# Designing a minibinder against a bacterial TPM domain-containing protein

Target, a bacterial TPM domain-containing protein: MAIERSSSPEKFFTDDEKSHIVKAIQEAEKKTSGEIRIHMEEKAGEDIYKRAIRIFEKIGMTRTVNRNGVLIYLATGSRQFVILGDKGINEVVSQNFWEDVVRLMTDFFKSGKFCEGVCEGIRLIGEKLKDHFPYQTDDINELSDDISISEK

Starting binder: QKAYWFVKLNGKWGEDSPRLYLVIIFRSENGKYLFVRVSDELKEFASEVIEFLRENPDVTFEEFKEFVEKLAEKYGVDVDEILSEEELE

Computed backbone of the complex, before any changes:
Amino acid sequence: MAIERSSSPEKFFTDDEKSHIVKAIQEAEKKTSGEIRIHMEEKAGEDIYKRAIRIFEKIGMTRTVNRNGVLIYLATGSRQFVILGDKGINEVVSQNFWEDVVRLMTDFFKSGKFCEGVCEGIRLIGEKLKDHFPYQTDDINELSDDISISEK
Amino acid sequence: QKAYWFVKLNGKWGEDSPRLYLVIIFRSENGKYLFVRVSDELKEFASEVIEFLRENPDVTFEEFKEFVEKLAEKYGVDVDEILSEEELE
């Protein structure tokens, strides 16, 4: 049974939890040239995939040189999430690459451990991406690490 | 032409077992999207789609659509259940 939280994306995580999530992204990005972002909004609408891909494009996730962006999309009112990997990742990883991450996050979320689940999901993504997109000392962070919230 | 490869979890936290789908989203230059939604029961189908995309990185929207349609026929799957052509705002 999940712990009840606000359906509002702005209130779903506390400020401390948001800070932990941003730090998890920063730590993962020290290991890989892949870019990881999280986007939160209240409702996904009728098709979460259509919404997530629109967000993926809207916030510039396709602009990485190696097409190696990863979006964690959370719909806090719909209580759903999707992990989206760009073309560059999916051309080199196995089908079950994402399955491990999705199951790990789901197990945390079922226990009401949402911040922990997101942070551990981000960490695992970073470890898995390191094998294919290792960080290089001349890499420039191509995308914001801040949590993206709501529509636009 | 850019292809987006996605893993979806059709789970709401606090509910029953989530279903896992492989969702492949192929975007044309004209802003049209082809969605290929493959359930866990069709893993071989999904593998063939992924292999095709890896072997044909320059495949066009229409060529990919035709491939998926033929593959659905081969597997005896109703193409309308796995393939949809969409436009996004």
């Amino acid at each position: 049974m999940a712990i009840e939280r606000s359906s509002s994306p702005e209130k779903f995580f506390t400020d401390d939890e948001k800070s932990h999530i941003v730090k998890a992204i920063q730590e993962a990005e020290k290991k890989t040239s892949g870019e990881i972002r999280i986007h939160m909004e209240e409702k996904a609408g009728e098709d979460i995939y259509k919404r997530a891909i629109r967000i993926f494009e809207k916030i510039g996730m396709t602009r990485t040189v190696n097409r190696n962006g990863v979006l964690i999309y959370l719909a806090t009112g719909s209580r759903q999430f999707v992990i989206l990997g760009d073309k560059g990742i999916n051309e080199v990883v196995s089908q079950n690459f994402w399955e491990d991450v999705v199951r790990l996050m789901t197990d945390f979320f079922k226990s009401g451990k949402f911040c922990e689940g997101v942070c551990e999901g981000i960490r695992l993504i970073g470890e898995k991406l390191k094998d294919h997109f290792p960080y290089q000392t001349d890499d420039i962070n191509e995308l914001s690490d801040d949590i993206s919230i709501s529509e636009k | 032409q850019k292809a987006y490869w996605f893993v979806k979890l059709n789970g709401k936290w606090g509910e029953d077992s989530p279903r896992l789908y492989l969702v492949i989203i192929f975007r044309s230059e004209n802003g049209k999207y082809l969605f290929v939604r493959v359930s866990d029961e069709l893993k071989e189908f999904a593998s063939e789609v992924i292999e095709f995309l890896r072997e044909n990185p320059d495949v066009t929207f229409e060529e990919f659509k035709e491939f998926v349609e033929k593959l659905a026929e081969k597997y005896g799957v109703d193409v309308d259940e796995i393939l949809s052509e969409e436009e996004l705002e």

All structures and binding effects described here were predicted by computation, and none was measured.

## The binder's strands, loops and first helix

The first candidate combined the binder swaps W5N, W13V and Y33N, and it underperformed the starting design in silico. Originally, W5 lay against target N90, Y33 hydrogen-bonded to target E57, and loop residue W13 nestled among target F12, F81, F109 and F114. Shrinking these aromatics probably cost packing, but the candidate could not be placed reliably on the target. The starting design remained the template, the best design so far and the basis for the next candidate.

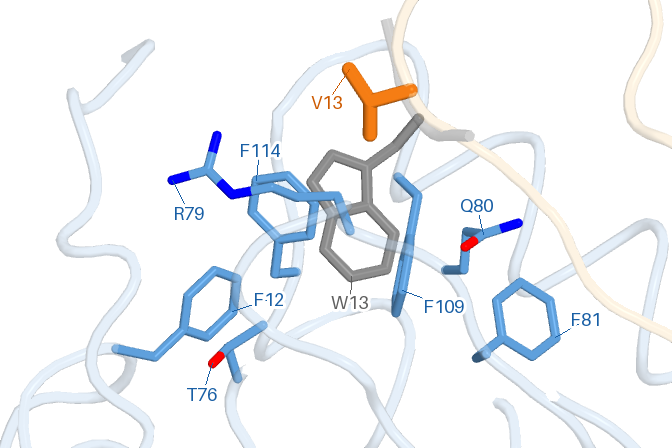
W13V beside target F12, F81, F109 and F114, with the old side chain gray, the new one orange and target residues blue. Here and below, any dashes link polar atoms that lie close in one sampled model; only those that persist from model to model count as bonds in the text.

L22Q, on the second strand, left predicted affinity about the same. The leucine had no consistent target contact and the glutamine only grazed target Q95, so the template kept L22.

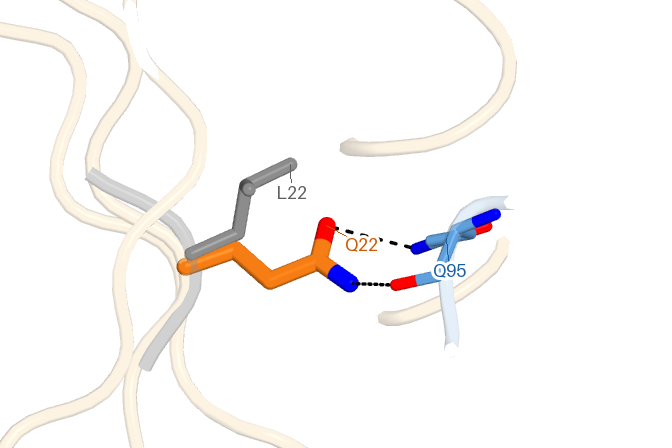
L22Q near target Q95.

With V23L, R54F and L88I, the modelled interaction got weaker. Binder L23 still met target Y49, and I88 added contact with target R54. On the binder's first helix, however, phenylalanine could not replace arginine's hydrogen bonds to the backbone of target E91 and V93. That loss may have contributed, though the swaps were not separated.

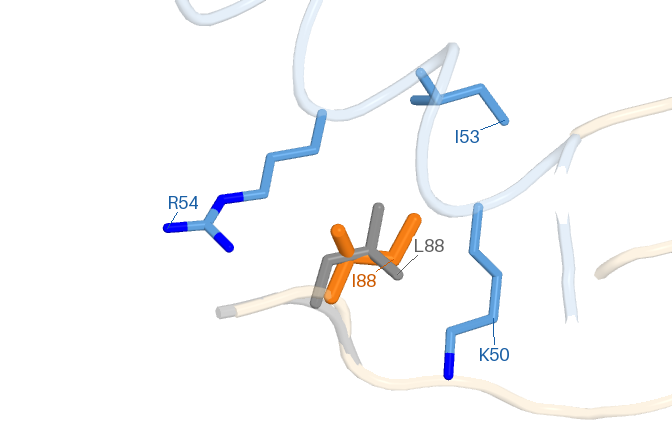
L88I with target K50, I53 and R54.

G11P, on the first strand, made no appreciable difference and was set aside. Like glycine, proline only skimmed target R79 and Q80.

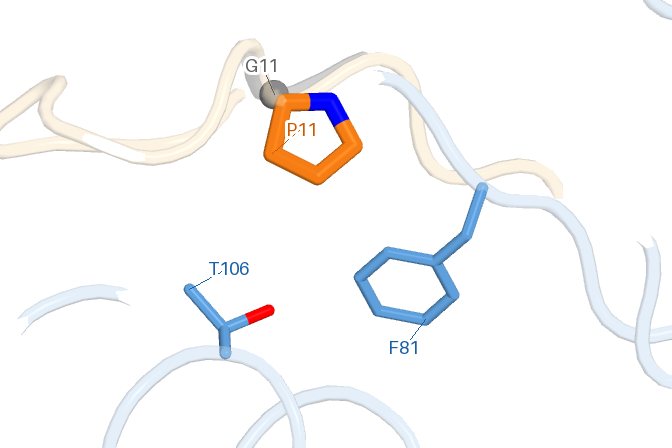
G11P near target F81 and T106.

Predicted affinity held level with A46K, which was not kept. Either side chain at this helix position merely brushed target Q95, and the added charge found no partner.

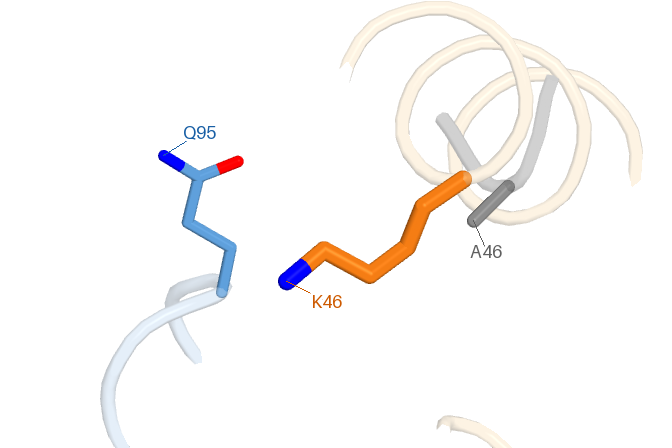
A46K beside target Q95.

The V23A candidate matched the template in silico without replacing it. Alanine still reached target Y49 from the second strand, and nearby binder F35 and R37 gained packing, perhaps offsetting losses at binder Y4 and L9.

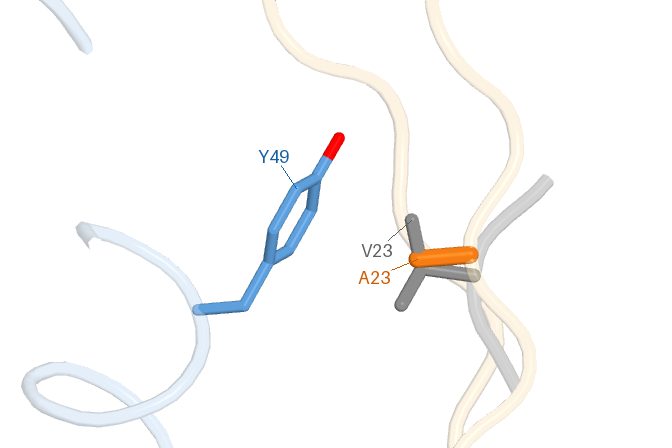
V23A against target Y49.

After the loop swap L88F, the modelled interaction was essentially unchanged. The ring retained leucine's contacts with target K50 and I53 and extended to target R54, but other contacts came and went. Leucine stayed.

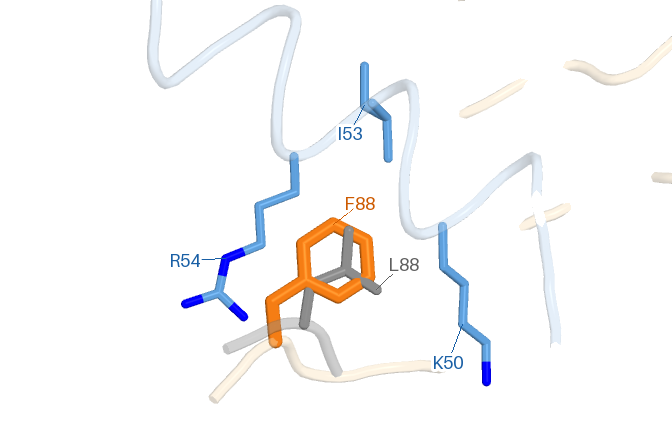
L88F beside target K50, I53 and R54.

Together, F6S, R54H and E86D had little effect on predicted affinity and were dropped. On the first strand, serine kept contact with target L84 but lost I53. Binder H54 hydrogen-bonded to the target backbone at N90 instead of E91 and V93, while the shorter acid D86 preserved the salt bridge to target K50.

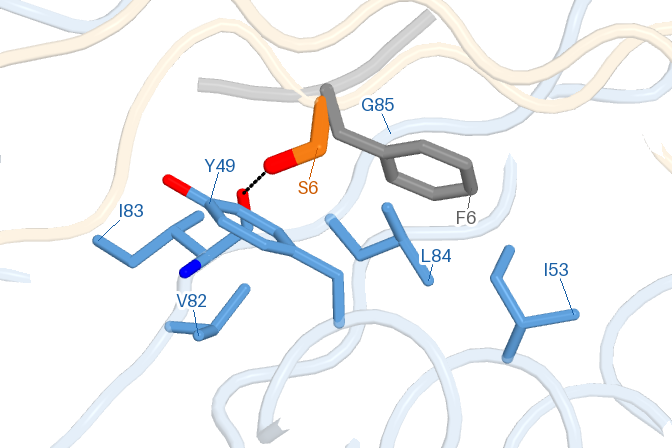
F6S with target Y49, I53 and V82 through G85.

## Along the target strand from R79 to G85

K12V outperformed the template in silico and was carried forward. At the end of the binder's first strand, lysine had rested against target R79 and Q80, which valine only brushed. Binder N10 meanwhile gained a hydrogen bond and packing with target Y49. Valine's preference for strands may have settled this segment, and removing a positive charge near target R79 may also have helped.

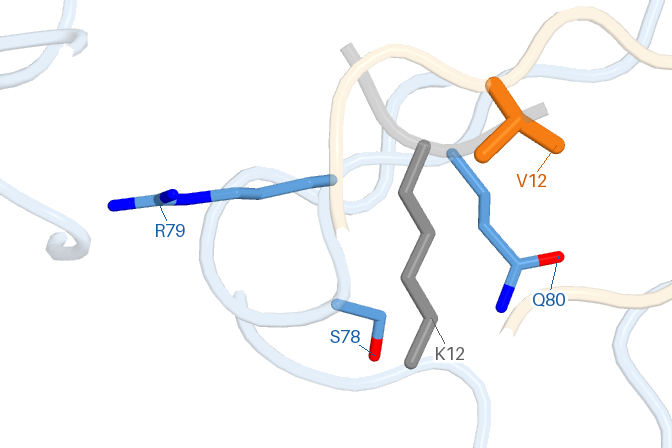
K12V near target S78, R79 and Q80.

Predicted affinity was far higher with K8G, which joined V12 in the template. This first-strand lysine had pressed against target Y49, V82 and L84, whereas glycine made only glancing contact. Binder N10 and Y21 gained backbone hydrogen bonds with target Y49, and binder F6 reached target T62. The lysine had probably acted as a wedge between the chains: a side chain can touch the target and still obstruct a better fit.

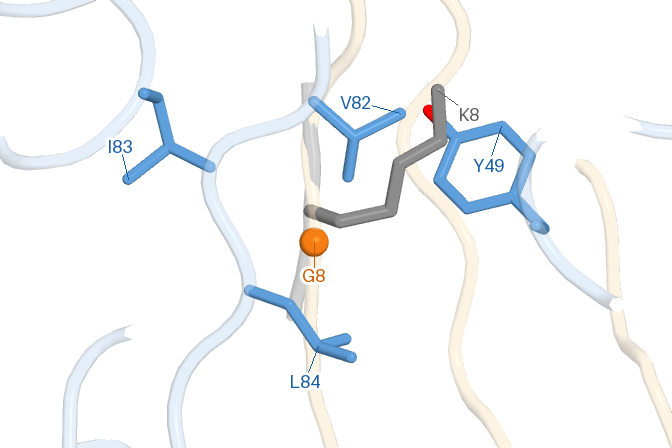
K8G with target Y49, V82, I83 and L84.

The neighbouring swap, L9V, performed on a par with the template and was not adopted. Both residues paired their backbone with target I83 and lay against target W98, E99 and V102, so the smaller hydrophobic side chain apparently sufficed.

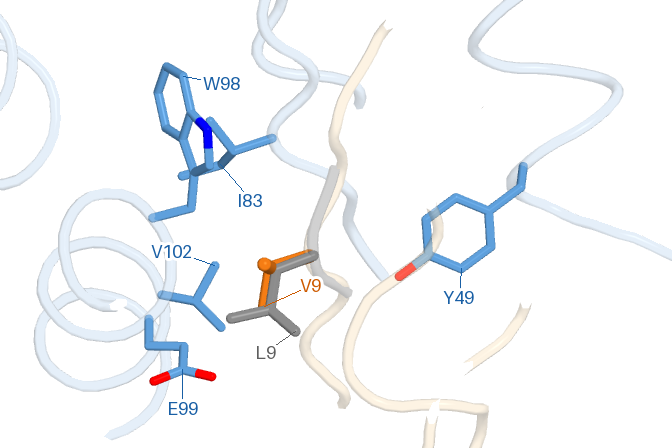
L9V among target I83, W98, E99 and V102.

When W13N, R27N and K43R were combined, the modelled interaction got far weaker. Binder N13 gave up tryptophan's packing in the target's phenylalanine-rich pocket and its backbone pairing with target R79, leaving only a faint touch on S78. Binder N27 lost the salt bridge to target E57, while R43 kept the one to target E99. Emptying the hydrophobic pocket was a likely cause, although the broken salt bridge could have shared the blame.

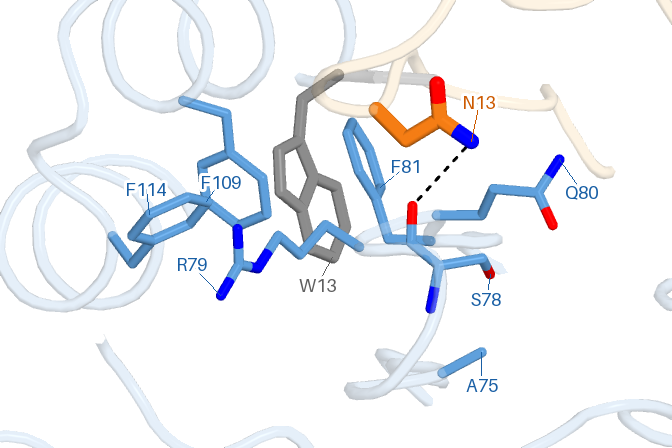
W13N with target S78, R79, F81, F109 and F114.

The binder helix swap R54K left predicted affinity similar and the template unchanged. Arginine had hydrogen-bonded to the backbone of target N90 and V93, and lysine used that of E91 instead. This stretch of the target seemed to accept either donor.

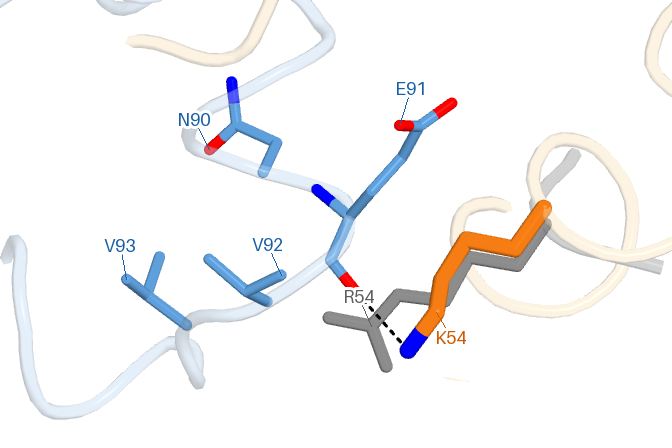
Binder R54K beside target N90 through V93.

A candidate carrying W5D, G8L and W13M underperformed in silico by a wide margin. Binder D5 gained a salt bridge to target R67 but lost tryptophan's packing on K87, N90 and E91. Binder L8 put bulk back against target Y49, V82 and L84, and the backbone hydrogen bonds linking binder N10 and Y21 to Y49 disappeared, consistent with the wedge explanation. Binder M13 occupied part of the pocket but missed target F12 and F81. Any of these changes could have contributed.

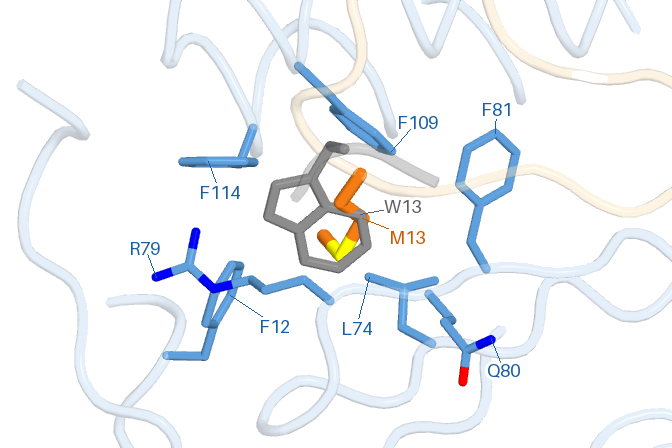
W13M among target F12, L74, F81, F109 and F114.

## The target helices flanking the paired strands

With L9V, P18I and Y21E, predicted affinity was higher, and all three entered the template. Binder V9 kept leucine's contacts, and E21 kept the backbone hydrogen bond with target Y49. In the binder loop, P18 had grazed target K110, whereas I18 settled against target Q80. Since L9V alone had been neutral, the gain probably involved the new loop packing, the change at position 21 or the combination.

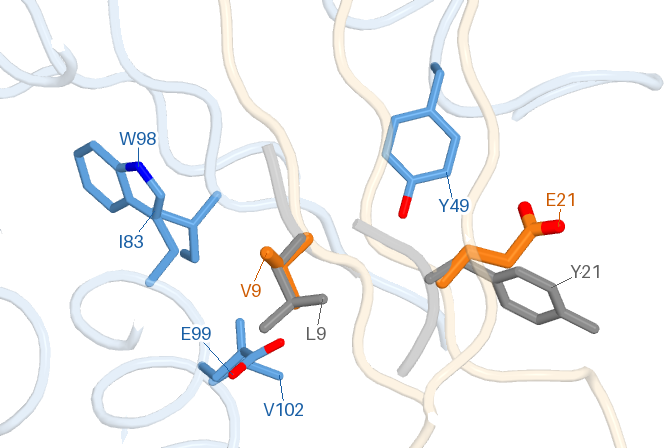
L9V and Y21E with target Y49, I83, W98, E99 and V102.

K43R alone neither strengthened nor weakened the modelled interaction noticeably, so lysine stayed. From the binder helix, arginine maintained the salt bridge to target E99 and added a hydrogen bond to target N96. This suggested that the earlier large loss involving K43R came from its companion swaps.

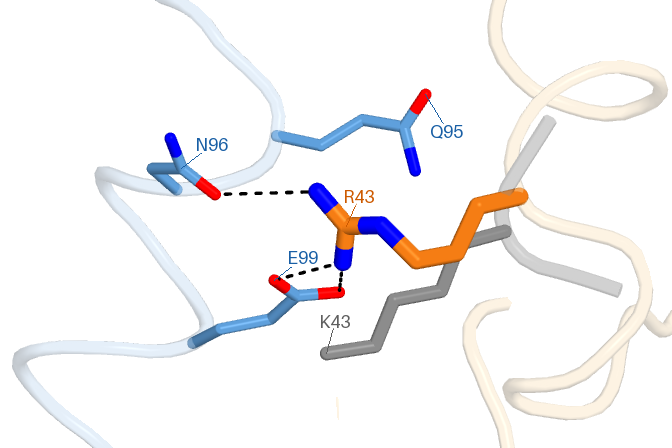
K43R near target Q95, N96 and E99.

V9M, E21D and R27H gave lower predicted affinity. Binder M9 and D21 reproduced their predecessors' contacts, but H27, on the second strand, scarcely reached target E57. Histidine is shorter than arginine and mostly uncharged, making the lost salt bridge the most plausible cause, though it was not tested alone.

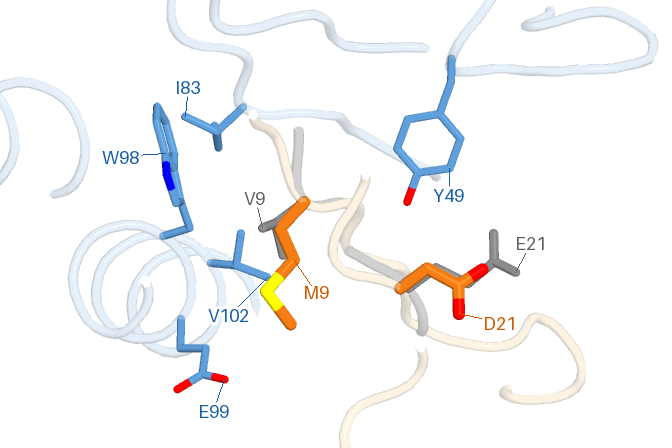
V9M and E21D with target Y49, I83, W98, E99 and V102.

The first-strand swaps Y4K, F6V and G11A underperformed the template in silico. Binder K4 lost tyrosine's packing on target R67 and K87, both positively charged like the lysine itself. Binder V6 held target I53, F56 and L84 but let go of T62, G85 and D86. Although binder A11 added packing on target F81, its neighbour N10 lost its hydrogen bonds with target Y49. No single swap could be held responsible.

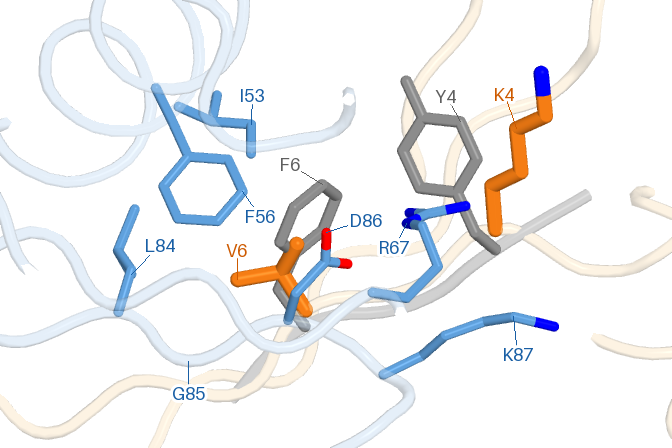
F6V and Y4K with target I53, F56, R67 and L84 through K87.

## The interface as a whole

The best design overall carried K8G, L9V, K12V, P18I and Y21E. It far outperformed the starting binder in silico, and its interface was predicted with confidence.

Final binder: QKAYWFVGVNGVWGEDSIRLELVIIFRSENGKYLFVRVSDELKEFASEVIEFLRENPDVTFEEFKEFVEKLAEKYGVDVDEILSEEELE

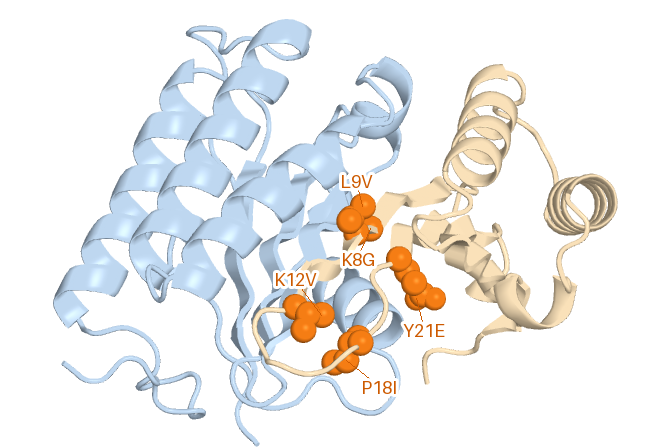
The final complex, with the target pale blue, the binder pale orange and side chains that differ from the start as orange spheres.

The predictions favored a binder whose first strand and following loop paired, backbone to backbone, with target K87, G85, I83, F81 and R79. The clearest side-chain preferences were glycine at binder position 8, leaving room near target Y49 and L84, and valine at 12, each of which beat lysine as a single swap. Binder position 9 accepted leucine or valine against target W98 and V102, while I18 and E21 were favored only as part of a group.

Combined swaps also suggested keeping binder W13 in the phenylalanine-rich pocket and binder R27 opposite target E57. Aromatics at binder positions 4 to 6 supplied broad packing, although serine at 6 was tolerated in one early combination. On the binder helix, lysine or arginine served at 43 and 54. The predictions argued against bulk at position 8 and, less directly, against a smaller side chain at 13 or the loss of the long, positive one at 27.